Biochemist: What is the target, and where does the binder sit?

Structural biologist: It is bacterial Immunity protein 35, or possibly one domain of it. Our binder, a nanobody, is modelled against a short strand, its flanking loops and part of another strand. Every structure and effect on binding here is computed, not measured.

Biochemist: The target sequence is: MTPQTFRKKPVEIQARQLTAENVAEVAEWCGGLNVADLEWDYSQGAYYVPDGGGYVFAPFKTPGLVIRTLEGDHFAELTSFVICGVKGEFYSCKADIFAATYERI

The starting nanobody is: QVQLVESGGGLVQAGGSLRLSCAASGRTSSIYYTGWFRQAPGKERDIVAAISGSGDEAYYADSVKGRFTISRDNAKNTVYLQMNSLKPEDTAVYYCNAIPSGSYFRPGDVSWGQGTQVTVSS

Predicted starting complex, target first:
């Protein structure tokens, strides 16, 4: 009938905010791909990912990072936070969502 | 699979406006992104604009930013490209595509329309 109320268990995660200066280092940290190192295919409107002959949609000239998640490759733009979750999985969220859900300790 | 049909092309004078439509049918709930592309004679096809399936995110090539607006009407399964302040260099065949799921895709997963001609006279 009514929703049940739960409190999320407190957990600490590691996160890094993407900047123009750190994208390569964050890519190495999370095992991702810096889009500056990828080929843009104008006819597909997407970056070519060599590891399978496929493509990842991300806007041309928009700097950022391809994060290789369990659910597939995902584009993260600058200012997004790249997060290492409690199981060691990487994902990202936009800065406003990160500010609403996490705090620095 | 998704089928796409472009419409709204035509002949227009420089400074004029056109609205292109990309009507989708089939498995439209699985569309991840829709893009507008153009191909001028003797040139490769090139992306112009793209919009997410939700309509929350839109992207534009530098050459059209401020002049073109991409939008989506999910009730009609149609994506629009409003083209204002048209220039002769915008003359091309315009195509829409649909990327069906996930950020990762292969070329064979992409649906394309047949194209609609836009001609901008000086």
């Amino acid at each position: 009938m009514t929703p049940q109320t739960f409190r999320k268990k407190p957990v600490e995660i590691q996160a890094r905010q993407l900047t123009a200066e750190n994208v390569a280092e964050v890519a190495e940290w999370c095992g991702g791909l810096n889009v500056a190192d990828l080929e843009w295919d104008y006819s597909q409107g997407a970056y070519y990912v060599p590891d399978g002959g496929g493509y990842v949609f991300a806007p041309f000239k928009t700097p950022g990072l391809v994060i290789r998640t369990l659910e597939g490759d995902h584009f993260a733009e600058l200012t997004s936070f790249v997060i290492c979750g409690v199981k060691g999985e990487f994902y990202s969220c936009k800065a406003d969502i990160f500010a609403a859900t996490y705090e620095r300790i | 699979q998704v089928q796409l049909v472009e419409s709204g092309g035509g002949l227009v004078q420089a400074g004029g406006s056109l609205r292109l439509s990309c009507a989708a049918s089939g498995r439209t709930s699985s569309i991840y992104y829709t893009g507008w592309f153009r191909q001028a004679p003797g040139k490769e096809r090139d992306i112009v604009a793209a919009i997410s399936g939700s309509g929350d995110e839109a992207y534009y090539a530098d050459s059209v930013k401020g002049r073109f607006t991409i939008s989506r009407d999910n009730a009609k399964n149609t994506v629009y490209l409003q083209m204002n302040s048209l220039k002769p260099e915008d003359t091309a065949v315009y195509y829409c595509n649909a990327i069906p799921s996930g950020s990762y895709f292969r070329p064979g997963d992409v649906s394309w329309g047949q194209g609609t001609q836009v001609t901008v006279s000086s």

Numbering runs sequentially along each chain, without an antibody scheme. Each round mutates the template, the best nanobody so far. How does F to N at position 105 compare with it?

Structural biologist: It falls short in predicted affinity. This CDR3 phenylalanine rests against target A46 and Y55, and shares a backbone hydrogen bond with Y55. Asparagine yields no reliable pose, perhaps because a small polar group cannot replace the ring.

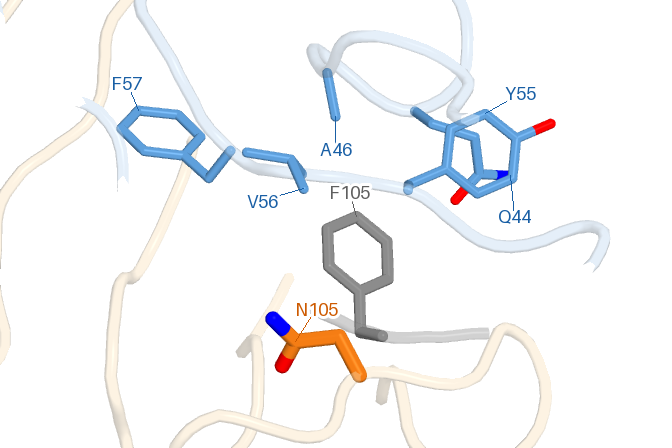
F to N at position 105, overlaid on the earlier pose near target A46 and Y55, with the old side chain gray, the new orange and target residues blue. Here and below, any dashes link polar atoms that lie close in one sampled model; the text counts only contacts that most of the models share.

Biochemist: Is I to V at position 99 favourable?

Structural biologist: It is predicted to be neutral. The CDR3 isoleucine leans on target F57, which the shorter valine only grazes. Binder Y104 gains a backbone hydrogen bond with target D73, possibly compensating. The template stays.

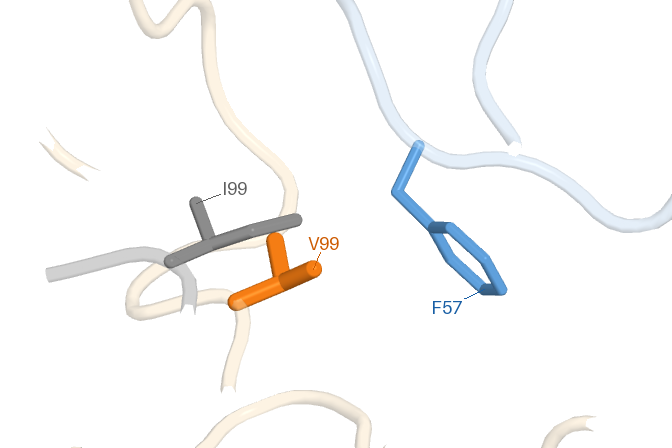
I to V at position 99, beside target F57.

Biochemist: Is binding worse with Y to D at position 104 plus P to V at position 107?

Structural biologist: Yes, far worse in the prediction. In the template, the tyrosine covers target G54 and V56, and the proline meets target Y55. The variant has no dependable pose. Trading a ring for a charge could be costly, but either mutation may be responsible.

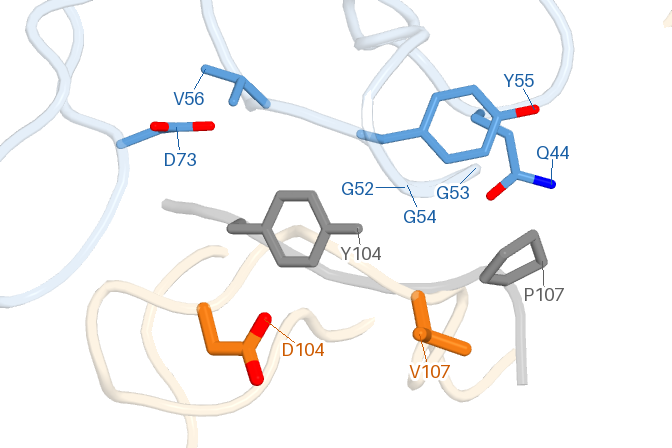
Y to D at position 104 and P to V at position 107, overlaid on the earlier pose near target G54, Y55 and V56.

Biochemist: Tell me if S to F at position 103 with V to K at position 110 compromises binding.

Structural biologist: Yes, predicted binding is compromised. The serine makes a backbone hydrogen bond with target F57, and the valine brushes target Q44. With both CDR3 residues enlarged, the pose is uncertain, and their effects cannot be separated.

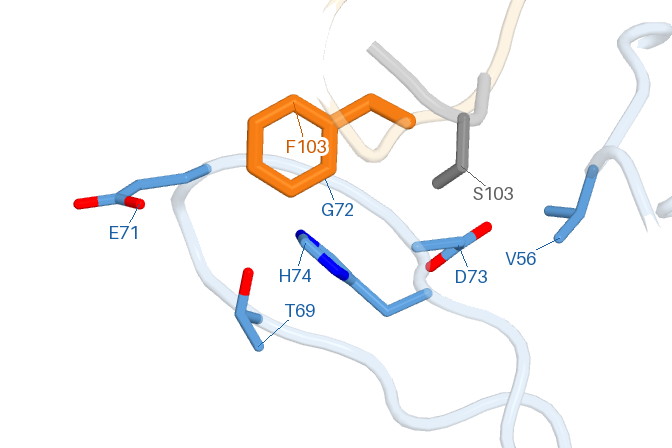
S to F at position 103, near target V56, D73 and H74.

Biochemist: With F to L at position 105, does the nanobody hold on as well?

Structural biologist: No, it is expected to hold less well. Leucine keeps no lasting contact where phenylalanine met target A46 and Y55. The pose shifts, moving binder Y33 from target F57 to P59. Hydrophobicity alone seems insufficient.

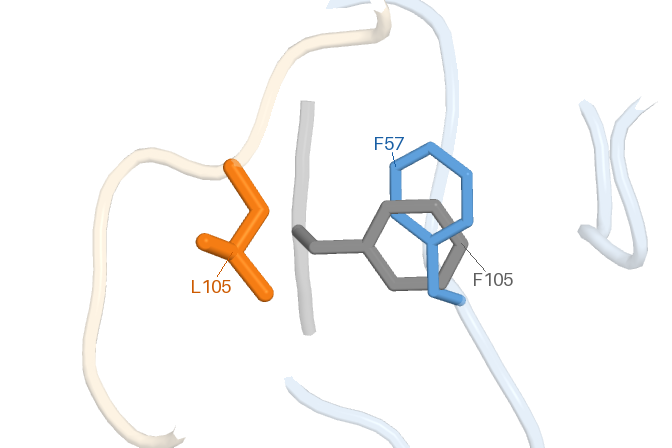
F to L at position 105 near target F57, with the old binder overlaid on the new pose.

Biochemist: How does Y to F at position 104 compare?

Structural biologist: It outperforms the template in predicted affinity and replaces it. The residue keeps target G54 and V56, adds G52, Y55 and D73, and forms a backbone hydrogen bond with D73. Without its hydroxyl, the ring probably settles more closely against the glycine-rich stretch.

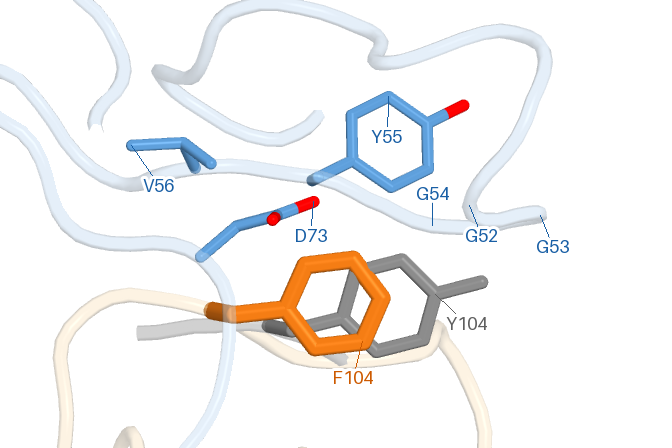
Y to F at position 104, beside target G52 to V56 and D73.

Biochemist: Is F to V at position 105 favourable?

Structural biologist: No, it is predicted to be unfavourable. Phenylalanine here touches target A46, Y55 and F57. Valine retains only F57, the backbone bond to Y55 goes, and the pose shifts. It is presumably too short to span them.

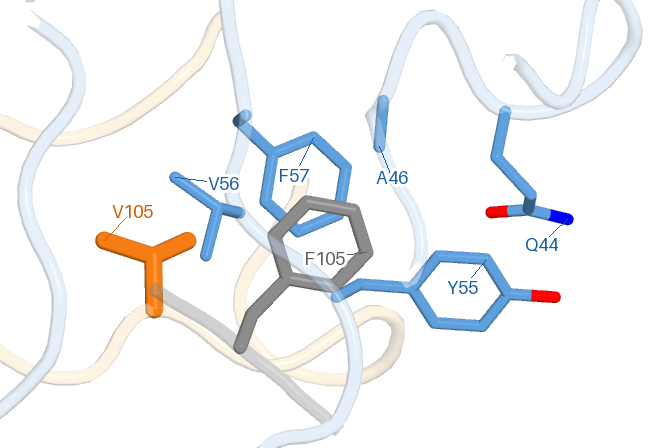
F to V at position 105, near target A46, Y55 and F57.

Biochemist: Is A to K at position 50 worse than the template?

Structural biologist: No, it is predicted to be better, and carries forward. This CDR2 alanine scarcely reaches target F57. Lysine lies along F57 and P59 and hydrogen bonds to the backbone of target G45, A58 and P59. Its amine likely suits that cluster of carbonyl oxygens.

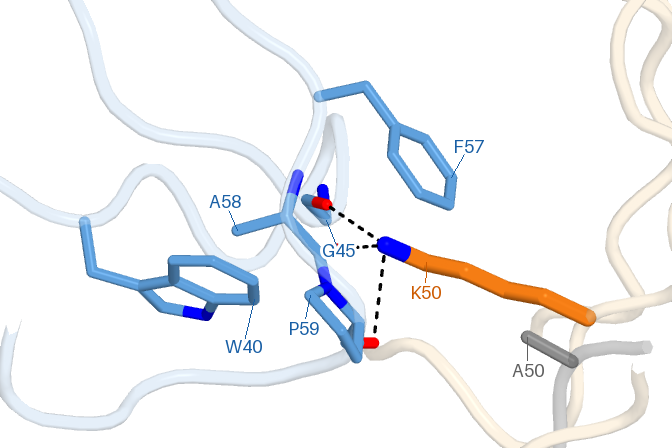
A to K at position 50, among target G45, F57, A58 and P59.

Biochemist: Tell me if F to R at position 105 compromises binding.

Structural biologist: Yes, severely in the prediction. No credible pose emerges for arginine. The patch of target A46, Y55 and F57 that holds the ring probably offers little to a charge.

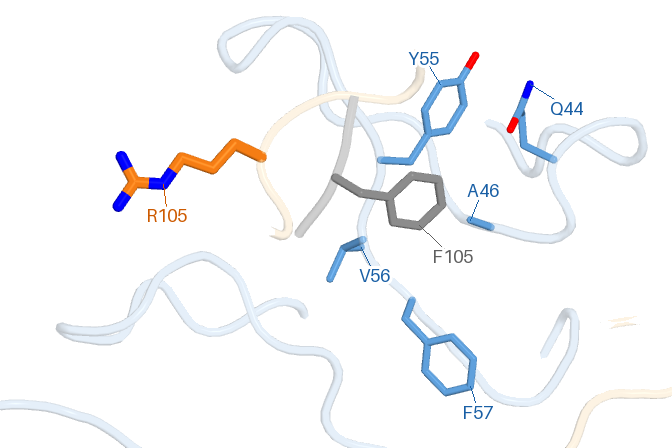
F to R at position 105, overlaid on the earlier pose near target A46, Y55 and F57.

Biochemist: Does it hold on as well with K to Y at position 50 and F to N at position 105?

Structural biologist: No, its predicted hold is far weaker, with no trustworthy pose. Both the lysine's amine and the ring against target Y55 are gone. Asparagine already hurts alone, so the tyrosine's share is unclear.

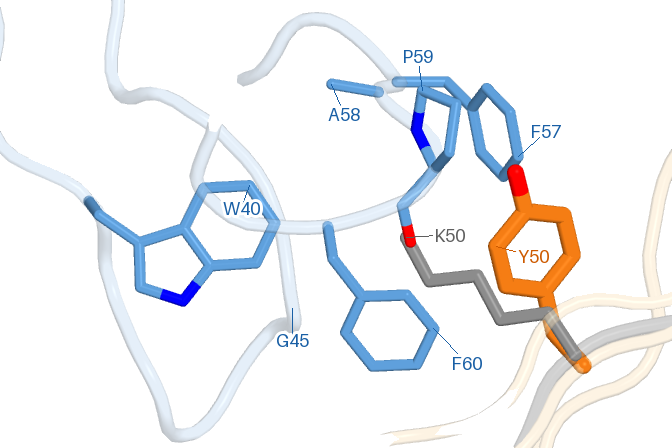
K to Y at position 50, overlaid on the earlier pose near target G45, A58 and P59.

Biochemist: How does K to Y at position 50 with R to S at position 106 compare?

Structural biologist: It falls far short in predicted affinity. Tyrosine keeps target F57 but exchanges the lysine's hydrogen bonds for a bond to the backbone of target Q44. In CDR3, serine loses the arginine's bond to the backbone of target G52. Either loss could matter.

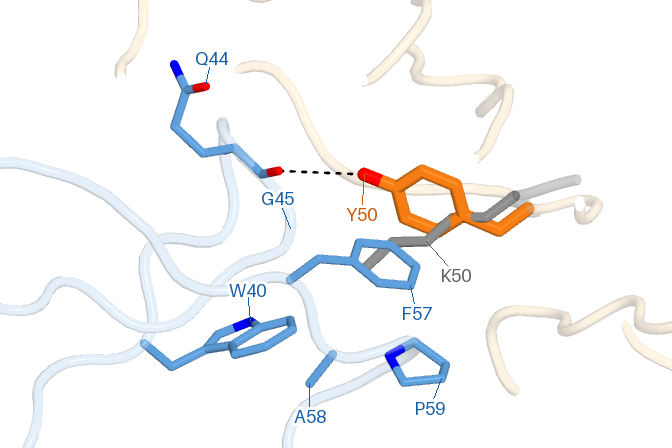
K to Y at position 50, near target Q44, G45 and F57.

Biochemist: Is F to R at position 104 favourable?

Structural biologist: No, it is predicted to be strongly unfavourable. Arginine gains a salt bridge with target D73 and a bond to the backbone of D51, but abandons G52, G54 and Y55 and approaches the positive target R68. Lost packing and repulsion plausibly outweigh the gains.

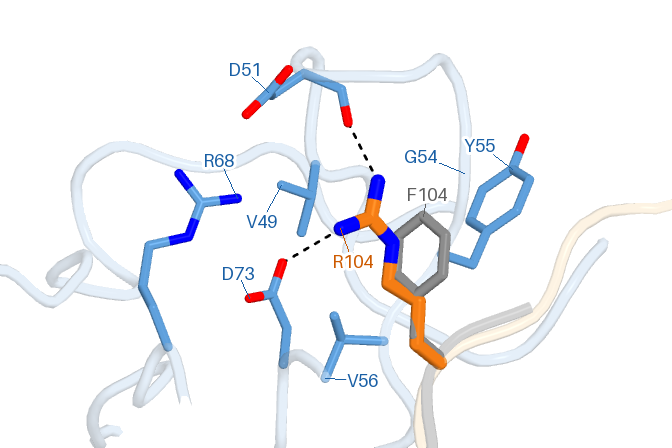
F to R at position 104, near target D51, R68 and D73.

Biochemist: Is F to K at position 105 worse?

Structural biologist: Yes, far worse as modelled. Lysine merely skims target G52 to Y55, giving up the ring's packing and the backbone bond to Y55. Binder S103 also loses its bond to target F57. Again, charge seems ill suited here.

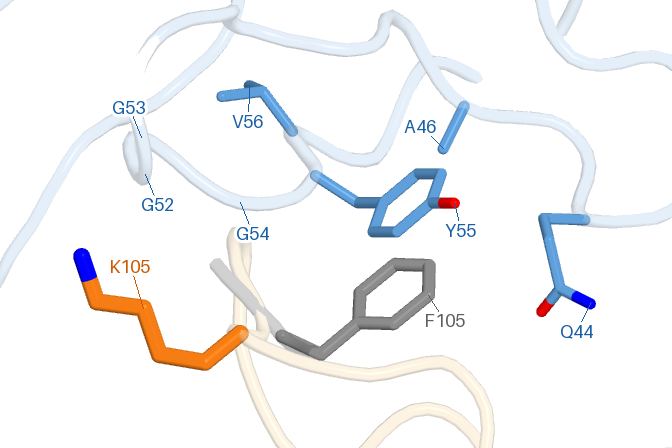
F to K at position 105, near target A46 and G52 to V56.

Biochemist: Tell me if R to S at position 106 alone compromises binding.

Structural biologist: Yes, the predicted loss is large. Arginine hydrogen bonds to the backbone of target G52, whereas serine only brushes G53, apparently lacking the reach. This mutation could therefore account for the loss seen when it accompanies tyrosine at 50.

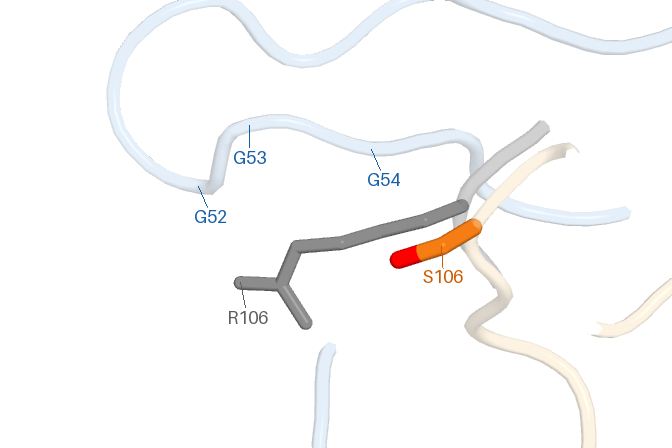
R to S at position 106, beside target G52, G53 and G54.

Biochemist: Does it hold on as well with P to F at position 107?

Structural biologist: No, it is expected to hold far less well. Proline sits against target Y55, while phenylalanine contacts target Q44 instead. The larger ring may not fit beside Y55.

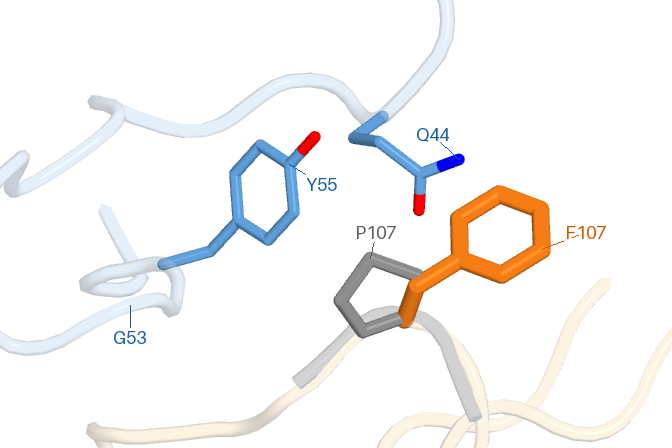
P to F at position 107, near target Q44 and Y55.

Biochemist: How does Y to T at position 59 with S to R at position 103 compare?

Structural biologist: It falls short in predicted affinity. In CDR2, threonine keeps target F60 but swaps packing on P59 for a bond to its backbone. Arginine forms a salt bridge with target E71, but loses the serine's bonds to target F57 and D73. Neither mutation can be singled out.

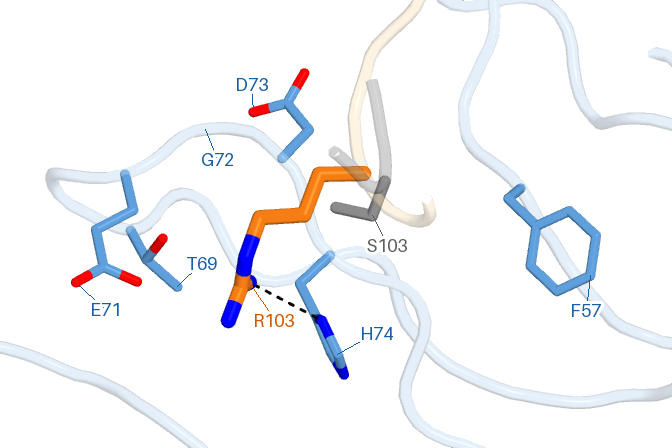
S to R at position 103, near target F57, E71 and H74.

Biochemist: Is V to I at position 110 favourable?

Structural biologist: No, it is predicted to be very unfavourable. Both residues only graze target Q44. Framework I47 loses contact with target G45, but the contacts don't explain so large a drop.

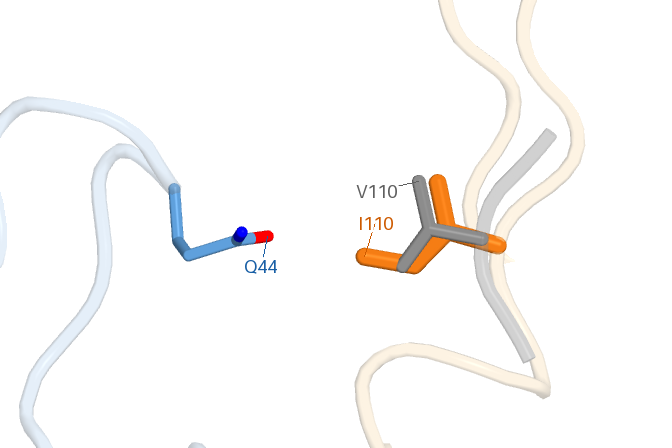
V to I at position 110, beside target Q44.

Biochemist: Is P to L at position 107 worse?

Structural biologist: No, it is predicted to be equivalent, so the template stays. Leucine reaches target Q44 while, unlike phenylalanine, keeping Y55, which may be what counts. Binder I47 loses target G45 here too, so that loss alone seems tolerable.

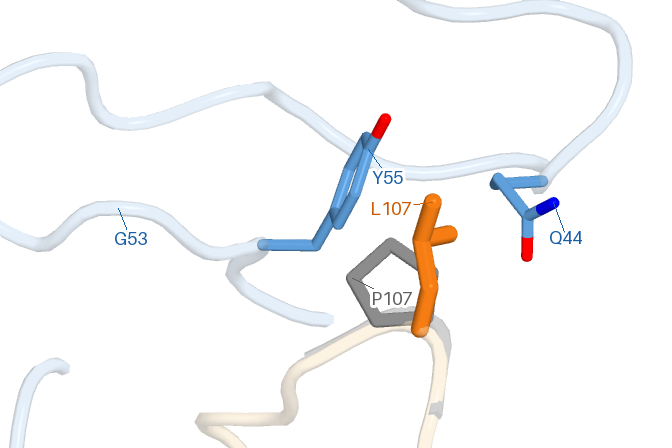
P to L at position 107, near target Q44 and Y55.

Biochemist: Tell me if I to W at position 99 with S to G at position 103 compromises binding.

Structural biologist: It doesn't; predicted binding strengthens, and both join the template. Tryptophan presses against target F57, which isoleucine by now hardly touches. Glycine keeps the backbone bond to F57, and although the serine's bond to target D73 goes, binder F104 regains its own. Added aromatic contact or loop flexibility might help; the credit belongs to the pair.

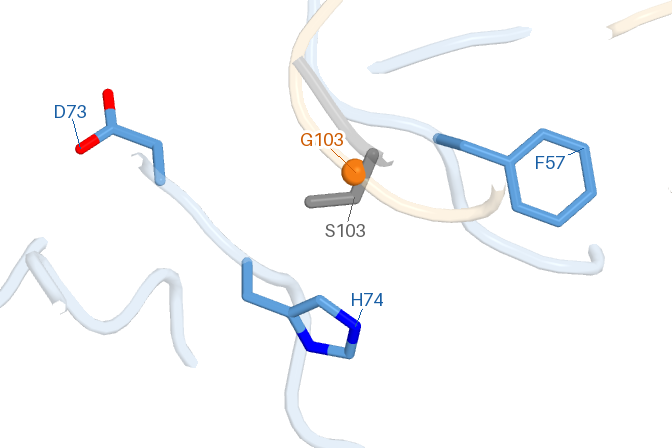
S to G at position 103, near target F57, D73 and H74.

Biochemist: Which design is best overall?

Structural biologist: That one, with K50, W99, G103 and F104. Its predicted binding is far better than the starting nanobody's, and its interface is modelled with confidence. Its sequence is: QVQLVESGGGLVQAGGSLRLSCAASGRTSSIYYTGWFRQAPGKERDIVAKISGSGDEAYYADSVKGRFTISRDNAKNTVYLQMNSLKPEDTAVYYCNAWPSGGFFRPGDVSWGQGTQVTVSS

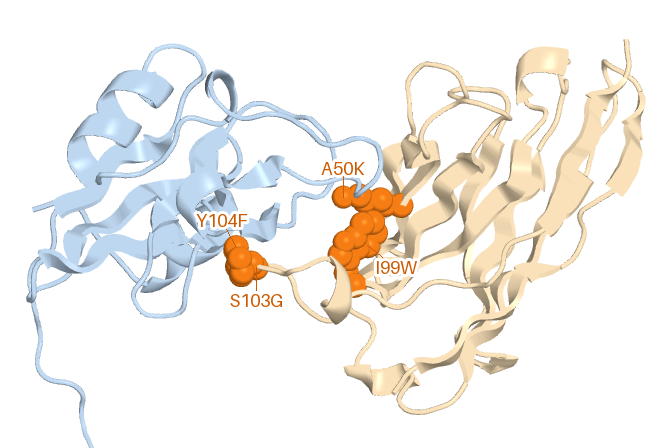
The final complex, with the target pale blue, the binder pale orange and side chains that differ from the start as orange spheres.

Biochemist: So what does this target want from a binder?

Structural biologist: The predictions favour a CDR3 that lies along the target's G52 to F57 stretch, joined by backbone hydrogen bonds and flat rings. Binder position 105 wants phenylalanine against target A46, Y55 and F57; every replacement tried does worse. Position 104 prefers phenylalanine over the target glycines, 106 favours arginine reaching the backbone of target G52, and 107 accepts proline or leucine against target Y55.

They also favour lysine at binder position 50, bonding to the target's loop backbone, and tryptophan at 99 paired with glycine at 103. Binder Y32, Y33 and W99 gather around target F57, while framework F37, R45 and I47 meet target Y42 to G45, although those framework residues are untested.

The predictions argue against charge at binder positions 104 and 105, even when a salt bridge forms, and against smaller residues at 105, serine at 106, phenylalanine at 107 and isoleucine at 110.